The target is a stabilization protein from Hyphomicrobiales.

Target sequence: MRLRYQKRALKPIETALTFVAHRSPQGAAHIEASLSAAIGLISRHPHCGRKTPIPGVRRFYLTPYPYFFNYFAGEEEIVVQRFRHAARKPLSFEAR

Starting nanobody, numbered sequentially along the chain: EVQLVESGGGLVQAGGSLRLSCVASGIIIEYHSMAWYRQPPGNERDWVATILDGVTNYADSVKGRFTVSRDNAKNTLYLQMNSLEPEDTATYYCWDQANDIWGQGTLVTVSS

Predicted structure:
């Protein structure tokens, strides 16, 4: 299973990690570790993320951190498409 | 059909221990990102712990006291809670991220 990032996903990841690292190097390390673990899980179990209305596209929240990313789960590749800051705590009383 | 059923809650004295169980059906928990949340009386649901591909992460308030684990043969997620404090009183829920499904919750009451 190949993994790649769309260009538009890379910059937000770098920006988020840089932003957090200036305030808390430990916090940035934890988010980076969570992202790495999420990518590992998705590579082995492509359907572990939450379904979206777009076929083949799933969303993974980096709980408890306020970030998520969308990815396409193809038969031969995983494509990370978006990485965004969540406006609110993931899954606190907010339906999505 | 995905279902999560929590159990193991109850009344316990401060300093005591409990183990919560979450039995899953309709999914294979080994392949999912699973978490425990808790809702203290009159408060919002708060994150407690996540297990993601064998990697565990904990809220600061429970770190060192709580341990999340799973038994893949029984398709069951556990939360071992040690050194319980009155502030741990809450309804505890398990959650499956992929399906956005919650269990019914199990009440834990910690008395002084």

All structures and binding effects described here are computed, not measured.

The first trial pairs L52Y with D100F. In CDR2, the binder's L52 nestles against the target's A37, A38, L41 and F60, while D100 in CDR3 forms a salt bridge with the target's R50. The variant ranks lower than the parent sequence and cannot be placed reliably. Tyrosine may crowd the hydrophobic patch, and phenylalanine cannot pair with a charge, but either could be responsible.

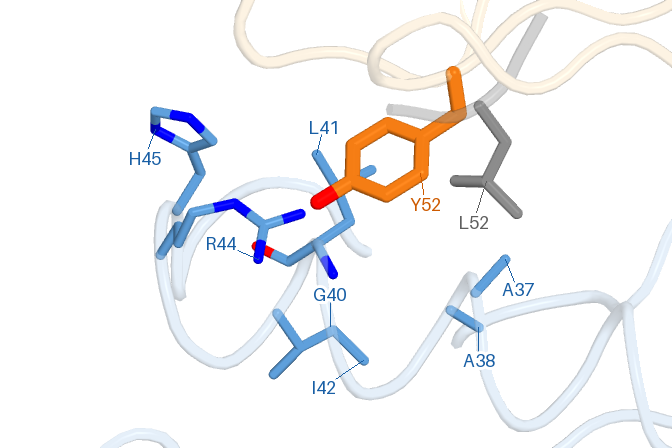
L52Y overlaid on the parent's pose near target A37, A38 and L41, with the old side chain gray, the new one orange and target residues blue. In every panel, a dashed line is a polar contact in that particular model; the text follows the consensus of the predictions, so the two can differ.

W95E replaces a CDR3 tryptophan that only grazes the target's R50 and T63. The calculation disfavors it and finds no dependable binding position. Such light contacts explain little, though the large ring may help support the binder's own loop.

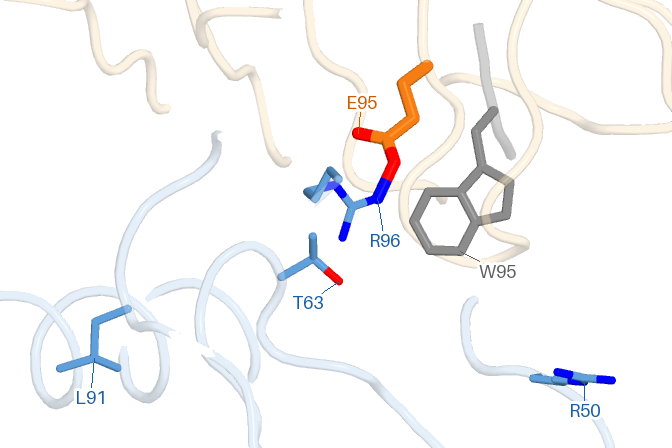
W95E beside target R50, T63, L91 and R96.

Next come Y31S and D53F. The binder's Y31, in CDR1, rests on the target's H45, and D53 lies against the target's L41 while forming a salt bridge with R44. This pair ranks lower, with its placement uncertain. Lost ring contact at 31 and added bulk at 53 are both plausible causes.

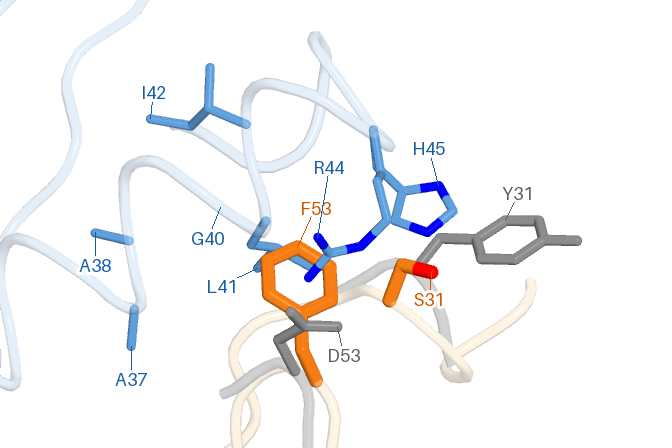
D53F and Y31S overlaid on the parent's pose near target L41, R44 and H45.

Y31H alone swaps the ring facing the target's H45 for a smaller, more polar one. It is disfavored, and the model settles on no clear arrangement. Being aromatic is apparently not enough here.

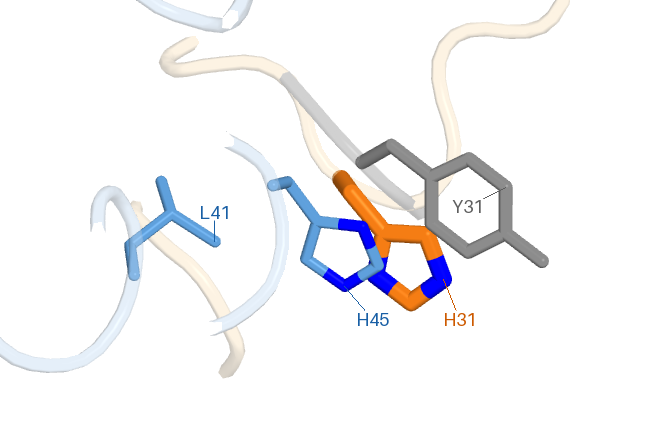
Y31H with target L41 and H45.

L52Y returns with W95R, changing the leucine on the target's A37, A38, L41 and F60 and the tryptophan near R50 and T63. The result ranks lower, without a trustworthy complex. Both tyrosine's size and a positive charge near the target's R50 are suspects.

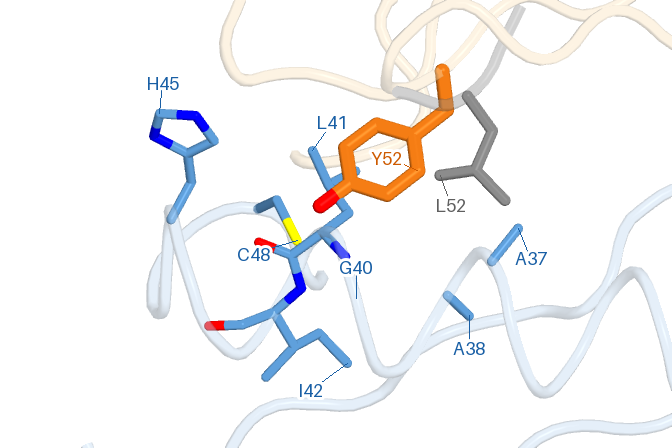
L52Y overlaid on the parent's pose near target A37, A38 and L41.

Another trial combines Y31H, opposite the target's H45, with D100N, at the salt bridge to the target's R50. The calculation disfavors the combination and leaves its position unresolved. Asparagine keeps aspartate's shape without its charge, but since Y31H ranks lower by itself, the cost of D100N is unknown.

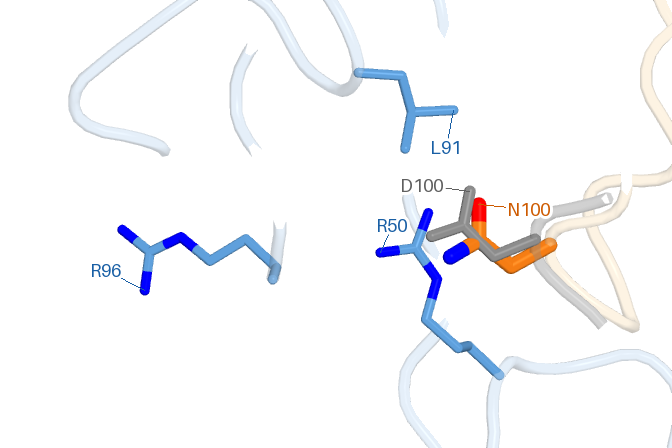
D100N overlaid on the parent's pose near target R50, L91 and R96.

H32Y and V55L enlarge two binder residues: H32 just brushes the target's L41, and V55 sits on the target's A37. The variant ranks far higher and becomes the parent sequence. Y32 now meets the target's C48, which the binder's A98 largely releases. L55 spans the target's A33 and A37, and L52 gains contact with the target's S34. Small helix residues probably leave room for leucine's longer reach, although the credit belongs to the pair.

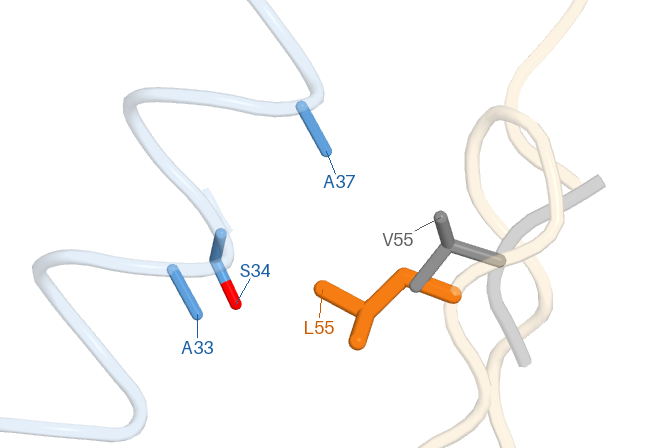
V55L with target A33, S34 and A37.

D53G removes the side chain that touches the target's L41 and pairs with R44. It ranks higher and is carried forward. G53 hardly reaches R44, and contact with the target's S34 passes from the binder's L52 to L55. Glycine may let CDR2 settle more comfortably, outweighing the lost salt bridge.

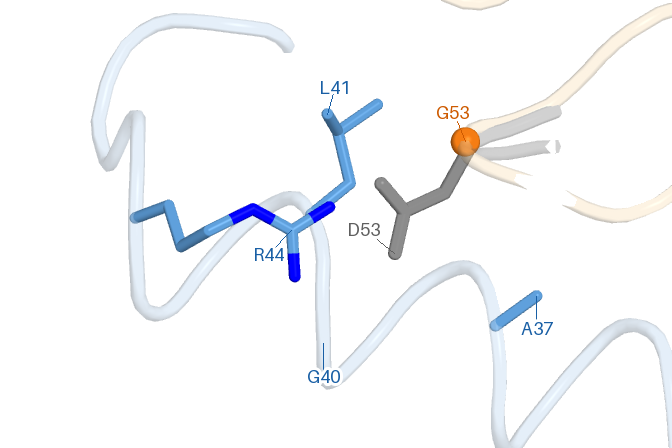
D53G with target A37, G40, L41 and R44.

A98E changes a CDR3 alanine that skims the target's C48, G49, R50 and K51. The calculation strongly disfavors it, and no reliable docking emerges. Despite the positive charges nearby, there may be too little room for glutamate against this loop.

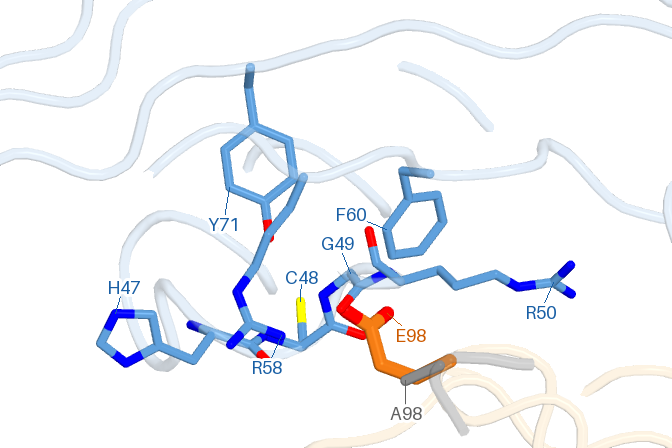
A98E overlaid on the parent's pose near target C48, G49 and R50.

Y31F takes the hydroxyl off the ring resting on the target's H45. The ranking is essentially unchanged, and the parent keeps Y31. F31 still meets H45, suggesting that the hydroxyl is dispensable. Elsewhere, the binder's L55 and W102 lose contact with the target's A33 and S92, respectively.

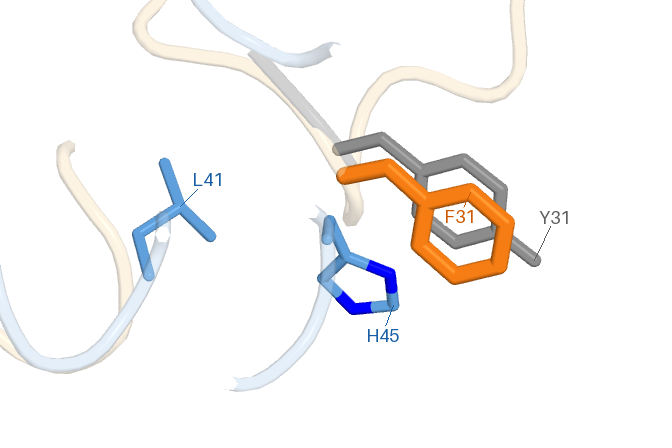
Y31F with target L41 and H45.

Y32E and T50R alter the tyrosine on the target's C48 and a CDR2 threonine that scarcely touches the target's T63. Together they rank far lower. The binder's new R50 hydrogen-bonds to the target's S34 and T63 backbone, but E32 leaves C48 and only brushes L41. Among other shifts, the binder's A98 returns to C48 and Q97 loses its backbone hydrogen bond to the target's R50. The new bonds seemingly fail to offset the disruption, though neither mutation can be blamed alone.

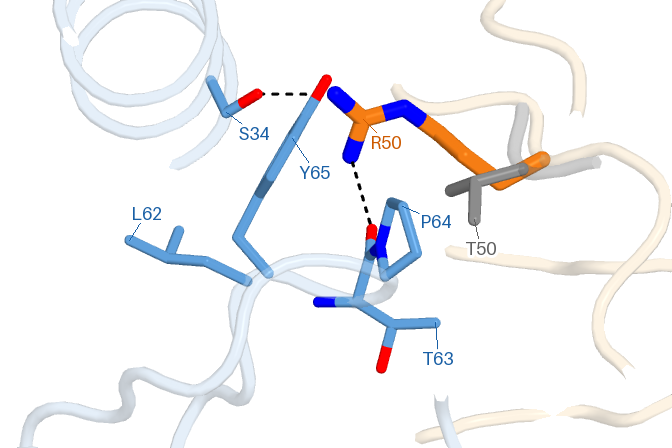
T50R with target S34, L62, T63, P64 and Y65.

D100Y replaces just the aspartate paired with the target's R50. It is heavily disfavored. Y100 still lies against R50, but the salt bridge is gone, as is the contact between the binder's W102 and the target's S92. Charge pairing probably matters more here than covering the arginine.

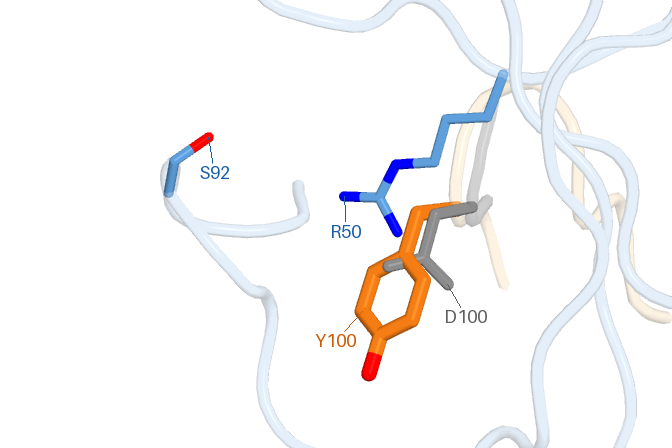
D100Y with target R50 and S92.

S33Q lengthens a CDR1 serine that now sits only loosely by the target's L41 and F60. This mutation ranks higher and joins the parent sequence. Q33 presses against F60 and hydrogen-bonds to the backbone of the target's Y61, while the binder's W102 leaves the target's S92. Glutamine appears to suit this strand, with a chain long enough to cover the ring and an amide that reaches the backbone.

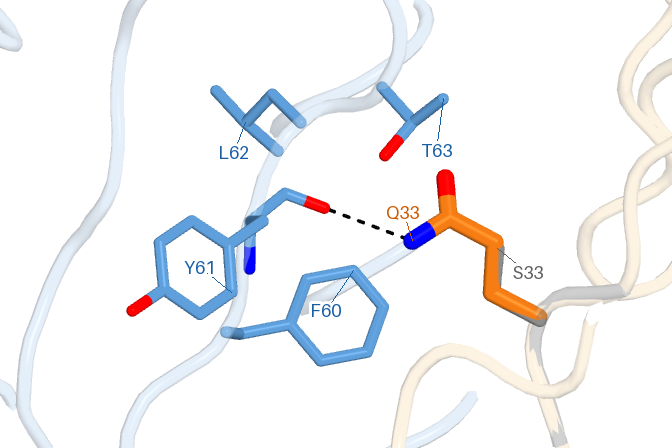
S33Q with target F60, Y61, L62 and T63.

Y31M offers the target's H45 a flexible chain in place of a ring. The calculation has no clear preference, so Y31 stays. M31 maintains the contact. Taken with the phenylalanine and histidine results, this suggests that a sizable, mostly nonpolar surface matters more than aromaticity.

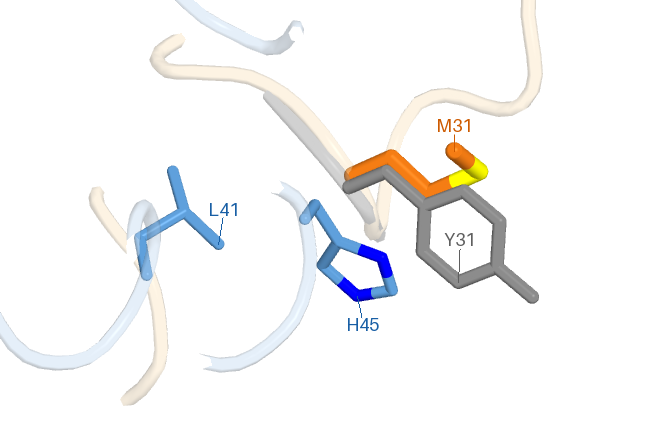
Y31M with target L41 and H45.

E30Y replaces a CDR1 glutamate that makes only glancing contact with the target's L41. It ranks far lower and yields no convincing placement. That contact does not explain the drop, though a negative charge may be useful in the neighborhood of the target's R44.

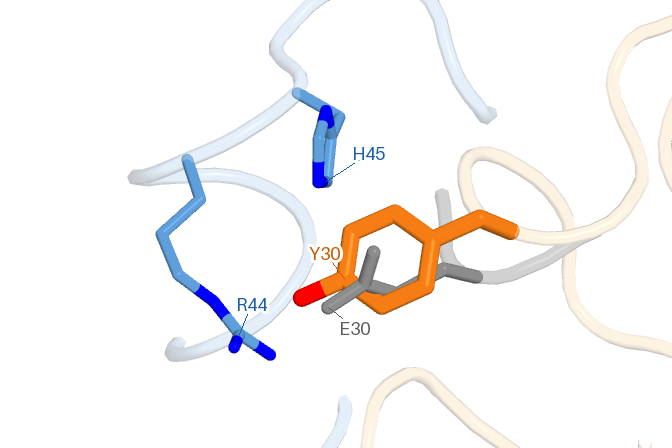
E30Y with target R44 and H45.

E30L and G53W put hydrophobic side chains where the binder lightly touches the target's L41 and R44, respectively. The pair is strongly disfavored, and its binding position is uncertain. Tryptophan may crowd the helix or restrict CDR2, but the glutamate is lost too, so the cause remains open.

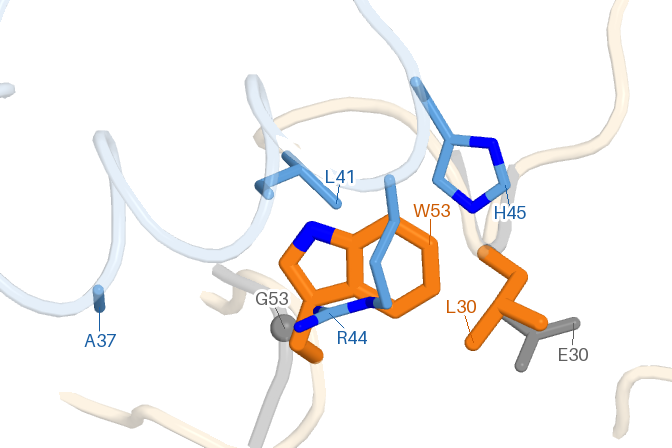
G53W and E30L overlaid on the parent's pose near target A37, L41, R44 and H45.

The best design carries H32Y, S33Q, D53G and V55L. It ranks far higher than the starting nanobody, and its predicted interface is confident.

Its sequence is: EVQLVESGGGLVQAGGSLRLSCVASGIIIEYYQMAWYRQPPGNERDWVATILGGLTNYADSVKGRFTVSRDNAKNTLYLQMNSLEPEDTATYYCWDQANDIWGQGTLVTVSS

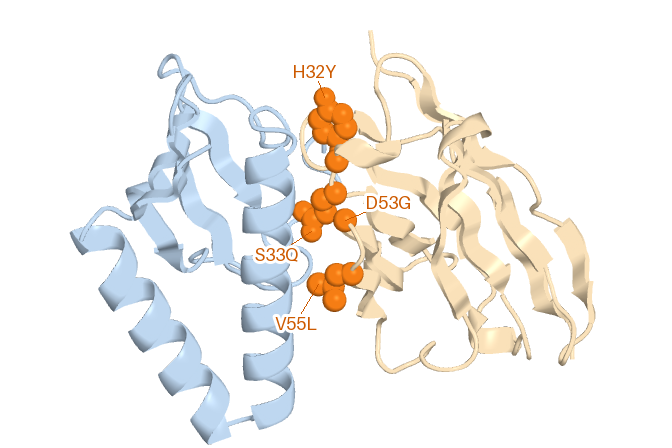
The final complex, with the target pale blue, the binder pale orange and side chains that differ from the start shown as orange spheres.

Along the target's helix, the predictions favor aliphatic side chains: the binder's L52 against A37, A38, L41 and nearby F60, and L55 over A33, S34 and A37, with glycine at binder position 53. Opposite the target's H45, tyrosine, phenylalanine or methionine all serve at position 31. The binder's Y32 covers the target's C48, though its benefit is seen only together with L55.

At the target's strand and loops, the predictions favor well-placed polar groups. The binder's Q33 and Q97 both hydrogen-bond to the target's Y61 backbone, and D100 supplies a negative charge for the target's R50. The binder's W47, W95 and N57 complete the modelled interface at the target's P64, T63 and Y65, respectively.

The single mutations to avoid, by these calculations, are E30Y, Y31H, W95E, A98E and D100Y, which shows that even lightly touching residues can matter. Aromatics at binder positions 52 and 53, and the pairing of Y32E with T50R, also call for caution, although those changes are disfavored in combinations and never tested alone.